# A minibinder on the helical face of a Roadblock/LAMTOR2 domain

The binder covers a mostly helical surface of a Roadblock/LAMTOR2 domain-containing protein from an Acidobacteriota bacterium. The target's C-terminal helix supplies most of that surface, presenting aromatic and aliphatic side chains among lysines and arginines. A helix near the N terminus and a neighbouring strand and loop complete it. All structures and binding outcomes here are computed, with no measurement behind them.

Target sequence: MISGDKSVFDQILNSIKEKDLGFDNILIVDSDGIIIEKLDTHESDDTIAAECAGLFKETNRLSDEVALGETAFVQIQFSDKNLLISHVGKGYLMIGVQGDDRQLARSKFWLKVKSIQSLCIIES

Starting binder, 65 residues in three helices: DEEAIEEAVAILLKFLKKNKESEKFVEEVEEAFEEFFPEVVKEFFGDEATEESEDKVFNKLFERL

This is the structural model for those sequences.
Amino acid sequence: MISGDKSVFDQILNSIKEKDLGFDNILIVDSDGIIIEKLDTHESDDTIAAECAGLFKETNRLSDEVALGETAFVQIQFSDKNLLISHVGKGYLMIGVQGDDRQLARSKFWLKVKSIQSLCIIES
Amino acid sequence: DEEAIEEAVAILLKFLKKNKESEKFVEEVEEAFEEFFPEVVKEFFGDEATEESEDKVFNKLFERL
């Protein structure tokens, strides 16, 4: 059910929120960069979603040219924050804006766990 | 150190992979992991486990999951 899927994605994001991992936001987006669900609302949400979908596509284009396989995860470390892009599957992305370097390792781990859970929902 | 990290990761990864292919890689598994993780870390690092030790375990799990 489309309605049930959205509710489950909201539950998945809330479970990450409850871990208090220092995410400013987390977005689930489809292959066209359209936001399906988000943890919080920020002015830049649509821009982050669209630009990350574009970046993900570019990494796959690079990989196709040099045979590195499919892009699974992208981390971009900025001076103040980390942008984490996890491929859920079928072009769906889970995007985290992580603001606490001390929690980066566990944030990446949990983002991957939640991507696996999200894929199971998408494929059901 | 590195041997302790690998042993902890092996145990934790085995737990996670046993449940990964289940359509129910769900909240119950996650809660069990959160209870299990500190026990495994304490077993191999003792009471002197640091955030750095835990970060290394999480990084290895991330790479191998």
């Amino acid at each position: 059910m489309i309605s049930g899927d959205k509710s489950v994605f909201d539950q998945i994001l809330n479970s990450i929120k409850e871990k208090d991992l220092g995410f400013d936001n987390i977005l689930i987006v489809d292959s066209d960069g359209i936001i399906i669900e988000k943890l919080d609302t920020h002015e830049s949400d649509d821009t982050i979603a669209a630009e990350c979908a574009g970046l993900f596509k570019e990494t796959n284009r690079l990989s196709d040219e040099v045979a590195l396989g499919e892009t699974a995860f992208v981390q971009i470390q900025f001076s103040d924050k980390n942008l984490l892009i996890s491929h859920v599957g079928k072009g769906y992305l889970m995007i985290g804006v992580q603001g606490d370097d001390r929690q980066l390792a566990r944030s990446k781990f949990w983002l991957k766990v939640k991507s696996i859970q999200s894929l199971c929902i998408i494929e059901s | 150190d590195e041997e302790a990290i690998e042993e902890a990761v092996a145990i934790l990864l085995k737990f996670l992979k046993k449940n990964k292919e289940s359509e129910k890689f769900v909240e119950e598994v996650e809660e069990a992991f959160e209870e299990f993780f500190p026990e495994v870390v304490k077993e191999f690092f003792g009471d002197e486990a640091t955030e750095e030790s835990e970060d290394k375990v999480f990084n290895k799990l991330f790479e191998r999951l």

In the starting model, binder residues L16, F33, F58, L61 and F62 gather around target F109, while K20, F25 and L65 lie against target I116. Acidic side chains on binder helices 2 and 3 pair with target K19, R102, R106 and K114. Each mutant is built on, and compared with, the baseline, meaning the best design up to that point. All mutations are in the binder.

## The loop after helix 1 and the edge of helix 2

Benchmarked against the starting design, the mutant with K to L at position 20 ranks higher for predicted binding. Both residues pack against target I116 from this loop. Leucine probably suits the spot better because it meets an aliphatic side chain without bringing a positive charge to an already basic surface. Elsewhere, binder L65 gains contact with target F109, and binder F62 loses a backbone hydrogen bond to target K112. This mutant becomes the baseline.

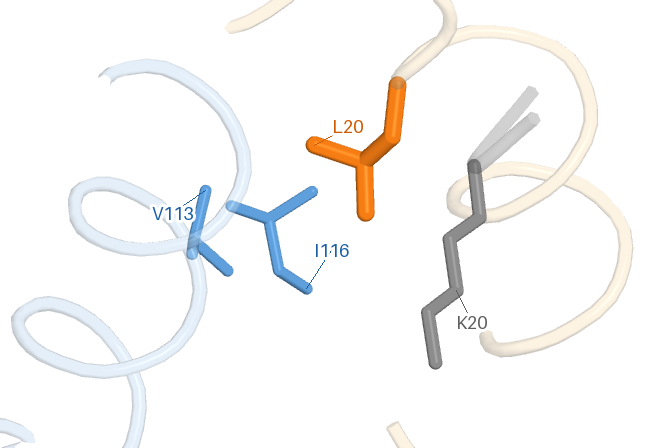
K to L at position 20 beside target V113 and I116, with the old side chain in gray, the new one in orange and target residues in blue. Only one of the repeated predictions is pictured each time, with dashes for its possible hydrogen bonds; the text follows the consensus of the predictions, so the two can differ.

The mutation of E to L at position 27 leaves predicted affinity about where it was. The glutamate, on helix 2, sits near the like charge of target E18. Leucine removes that pairing but only grazes target Q11, S15 and K114, and binder L65 slips off target F109. The position seems too peripheral for a hydrophobic side chain to bury much surface, and E27 stays.

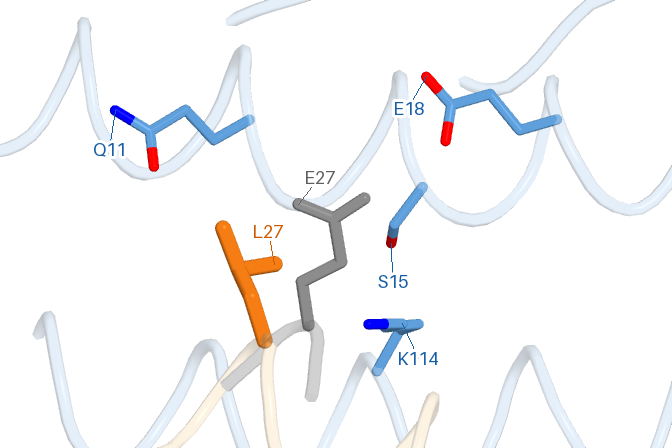
E to L at position 27, with target Q11, S15, E18 and K114.

## Helix 3, the C terminus and the charged rim

Should the binder carry F to D at position 58, its predicted affinity falls sharply. The phenylalanine on helix 3 rests on target A105, R106 and F109, whereas the mutant cannot be placed on the target with confidence. An aspartate might seem a natural partner for R106, but it likely strips away the ring's packing and puts a charge in a largely nonpolar spot. The baseline keeps F58.

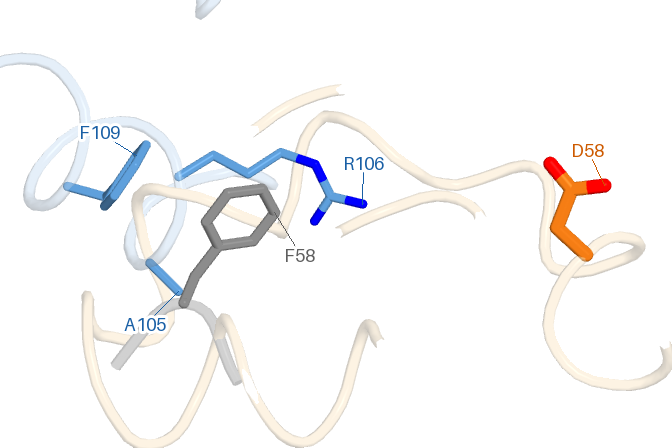
F to D at position 58, with the mutant laid onto the earlier design's pose near target A105, R106 and F109.

Incorporating L to Y at position 65 is predicted to reduce affinity severely. In the baseline, this C-terminal leucine nestles against target F109 and K112. The tyrosine mutant has no reliable bound model, so the cause is uncertain, though a large, flat ring may not fit where a branched aliphatic side chain does. Leucine is retained.

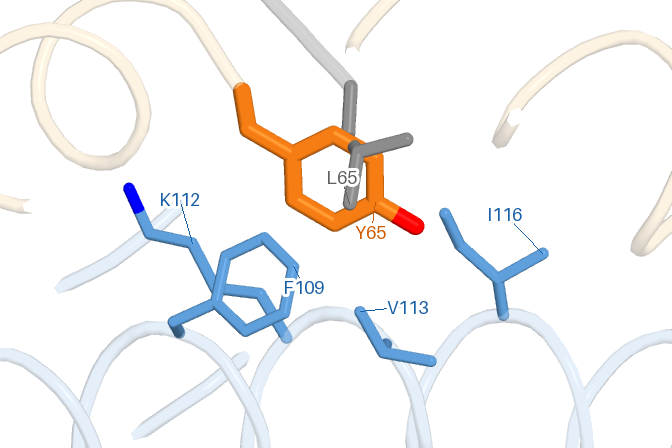
L to Y at position 65, with target F109, K112, V113 and I116.

Introducing E to K at position 27 keeps predicted affinity roughly level. Reversing the charge could in principle turn repulsion from target E18 into attraction, but the lysine merely brushes that residue and forms no salt bridge. Together with the leucine result, this suggests that the nearby like charges cost little. The baseline is unchanged.

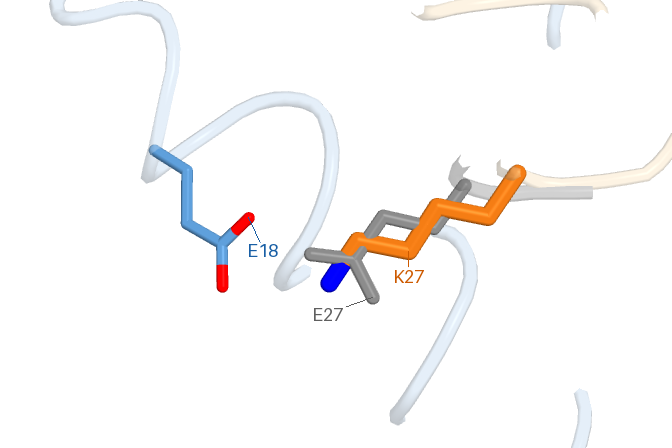
E to K at position 27, with target E18.

Against the baseline, the mutant with L to V at position 61 ranks lower for predicted binding. Valine still touches target F109 from helix 3, as leucine does, but binder L65 loses its contact with the same ring. That loss also occurs harmlessly with leucine at position 27, so it is a weak explanation by itself. More plausibly, the shorter, beta-branched valine fills the space less well and is less comfortable in a helix. L61 stays.

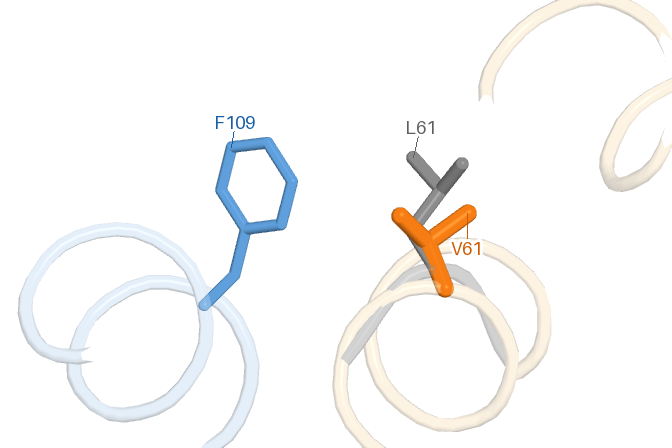
L to V at position 61, with target F109.

The mutation of L to H at position 65 badly compromises predicted affinity. Leucine's packing on target F109 and K112 again gives way to a complex that cannot be modelled confidently. Histidine is smaller than tyrosine, so bulk alone is unlikely to explain both results. Each is a rigid ring with polar atoms, which suggests that the site prefers leucine's shape and nonpolar surface. The mutation is dropped.

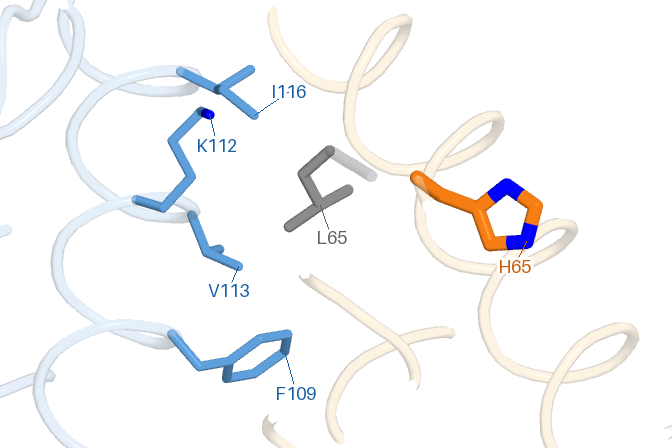
L to H at position 65, with the mutant laid onto the earlier design's pose near target F109, K112, V113 and I116.

With E to A at position 51, the binder's affinity is expected to hold about steady. In the baseline, this helix 3 glutamate only skims target R102 and R106, and alanine makes no lasting contact. Binder E30 picks up a hydrogen bond to target Q117, with no evident net benefit. There appears to be little to lose at position 51, and the baseline stands.

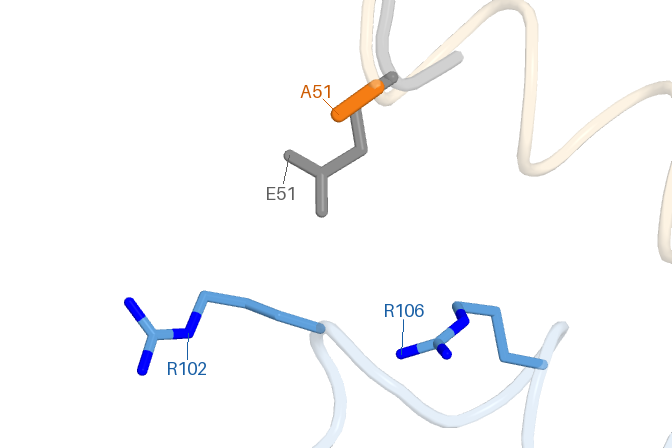
E to A at position 51, with target R102 and R106.

Incorporating E to K at position 54 is not predicted to alter affinity appreciably. The glutamate, a turn further along helix 3, forms a salt bridge with target R106, while the lysine has no persistent partner. An exposed ion pair often contributes little because water competes for both charges, and that may be the case here. E54 remains.

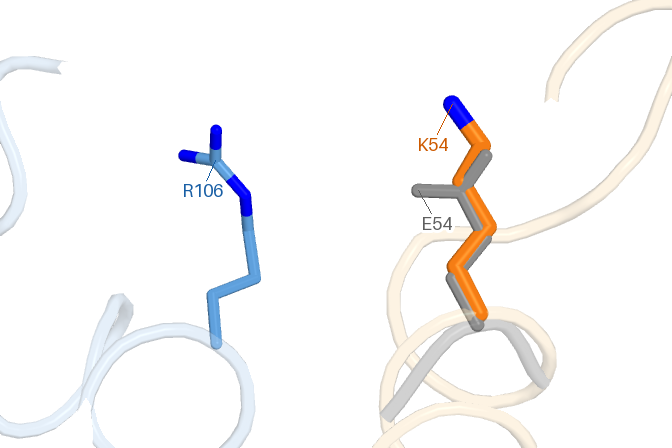
E to K at position 54, with target R106.

## The aromatic patch and its flanks

Introducing F to Y at position 58 raises predicted affinity. Tyrosine keeps the ring's packing on target A105, R106 and F109. Around it, binder E34 trades a salt bridge with target K19 for one with R106 and gains a hydrogen bond to target W110, while binder F62 comes off target F109. The added hydroxyl shows no hydrogen bond of its own to the target, so the benefit may arise from this rearrangement. The mutant, carrying L20 and Y58, becomes the baseline.

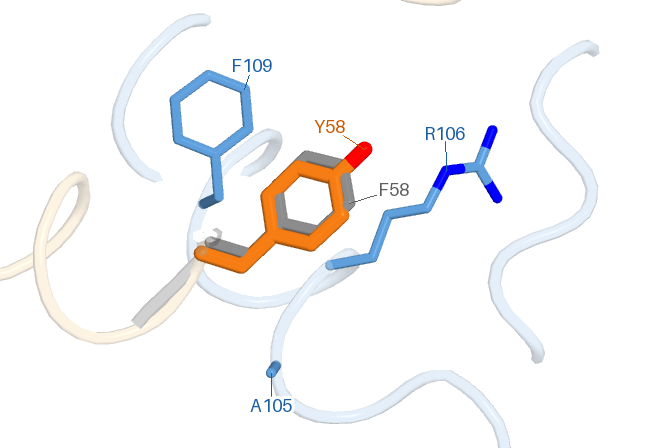
F to Y at position 58, with target A105, R106 and F109.

Compared with this baseline, the mutant with K to R at position 17 ranks about equally for predicted binding. Neither side chain makes steady contact with the target from helix 1, and the charge is conserved, so the interface has little reason to respond. K17 is kept.

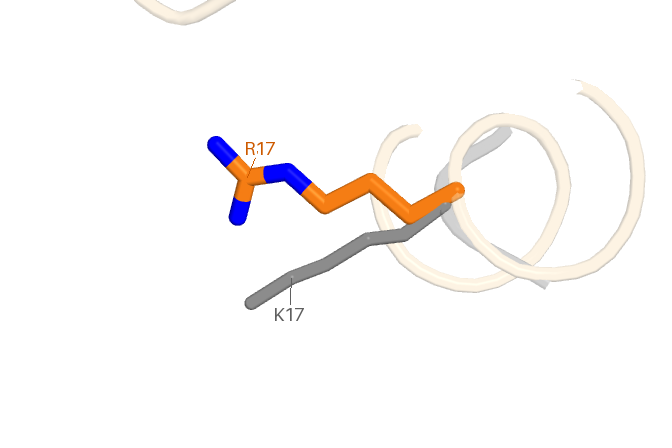
K to R at position 17, with no target residue close enough to be drawn.

The mutation of F to A at position 62 largely spares predicted affinity. The phenylalanine on helix 3 lies against target F73, K108 and K112, and in this baseline its backbone hydrogen-bonds to K112. Alanine keeps the hydrogen bond but gives up the packing, and binder L65 also loses touch with target K112. The contacts do not explain why so much can go at so little cost. With no gain, the baseline retains F62.

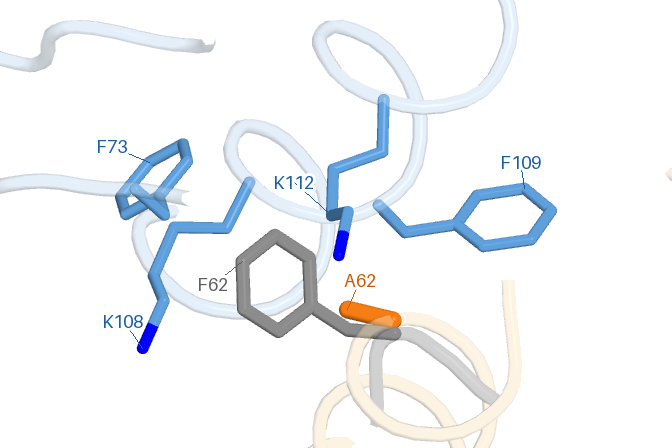
F to A at position 62, with target F73, K108, F109 and K112.

Should the binder carry E to L at position 27, now alongside Y58, its predicted affinity again stays much the same. Leucine removes the like charge near target E18 but makes only glancing contact with it. The position looks peripheral in both backgrounds, and the mutation is not adopted.

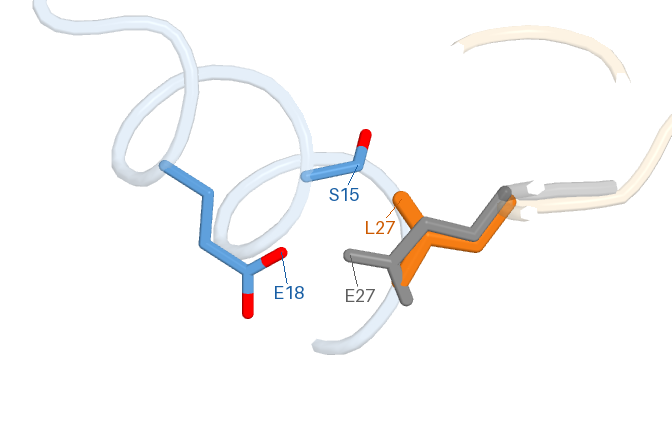
E to L at position 27, with target S15 and E18.

## Around target R106, W110 and V113

Incorporating E to K at position 34 is predicted to reduce affinity. This helix 2 glutamate forms a salt bridge with target R106, and both packs on and hydrogen-bonds to target W110. Lysine keeps only a faint contact with W110. Binder E54 takes up the bridge to R106 and F62 regains target F109, while L65 loses it. These shifts apparently cannot replace a carboxylate that serves both the arginine and the tryptophan, so E34 stays.

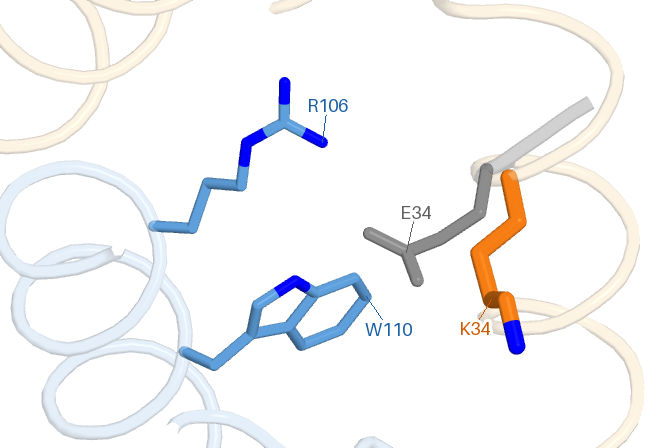
E to K at position 34, with target R106 and W110.

Introducing Y to R at position 58 lowers predicted affinity drastically. Arginine still lies against target R106, now placing like charges together, and it loses the ring's contacts with target A105 and F109. Binder E34 also loses its bridge to R106, and binder E27 is no longer close to target E18. Since aspartate fares very poorly here too, the likely requirement is an uncharged aromatic ring, with repulsion an extra penalty for arginine. Y58 is retained.

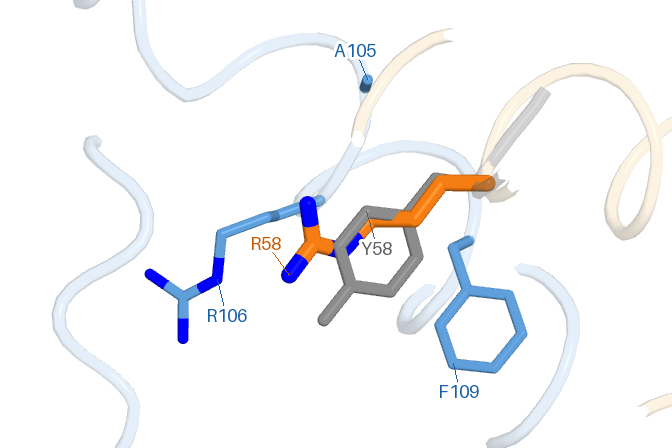
Y to R at position 58, with target A105, R106 and F109.

Benchmarked against the baseline, the mutant with F to E at position 25 ranks about the same for predicted binding. The loop phenylalanine rests on target V113, whereas glutamate has no stable contact. Binder L20 and V26 now reach target Q117, V26 also meets target I12, and binder E34 loses its hydrogen bond to target W110. The new packing may offset the losses, and the baseline is unchanged.

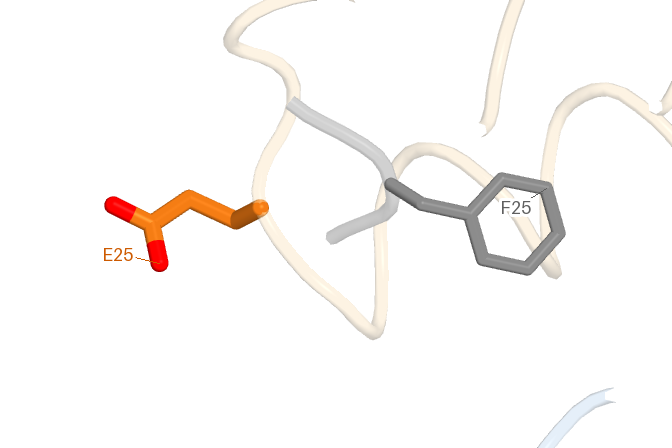
F to E at position 25, with the old binder laid onto the new pose and no target residue close enough to be drawn.

## The assembled interface

The best design overall carries K to L at position 20 and F to Y at position 58. It ranks above the starting design for predicted binding, and its interface is modelled with confidence.

Final binder: DEEAIEEAVAILLKFLKKNLESEKFVEEVEEAFEEFFPEVVKEFFGDEATEESEDKVYNKLFERL

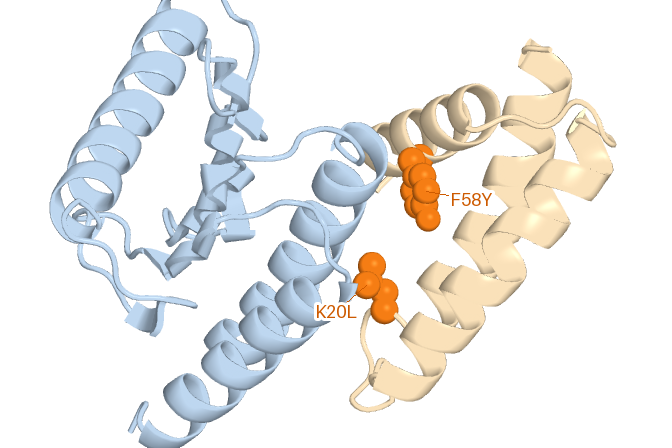
The whole final complex, with the target in pale blue, the binder in pale orange and the side chains that differ from the start as orange spheres.

## What this target wants

The predictions favor close nonpolar packing around target F109 and along its helix to I116. Binder position 58 does best with an aromatic ring over target A105, R106 and F109, tyrosine ahead of phenylalanine. Leucine is preferred at binder position 61 against F109, at 65 against F109, K112 and I116, and at 20 against I116. Among the charges tested, the one that counts is binder E34, which engages target R106 and W110. Binder L16, E30, F33 and D55 also contact the target but are never mutated, so their importance is untested.

The changes to avoid, by the same predictions, are a charge of either sign at binder position 58, tyrosine or histidine at 65, valine at 61 and lysine at 34. Binder positions 17, 25, 27, 51, 54 and 62 tolerate the substitutions tried, one at a time, without gaining from them. A modelled salt bridge or a well-packed ring is therefore not enough to show that a residue matters to predicted binding.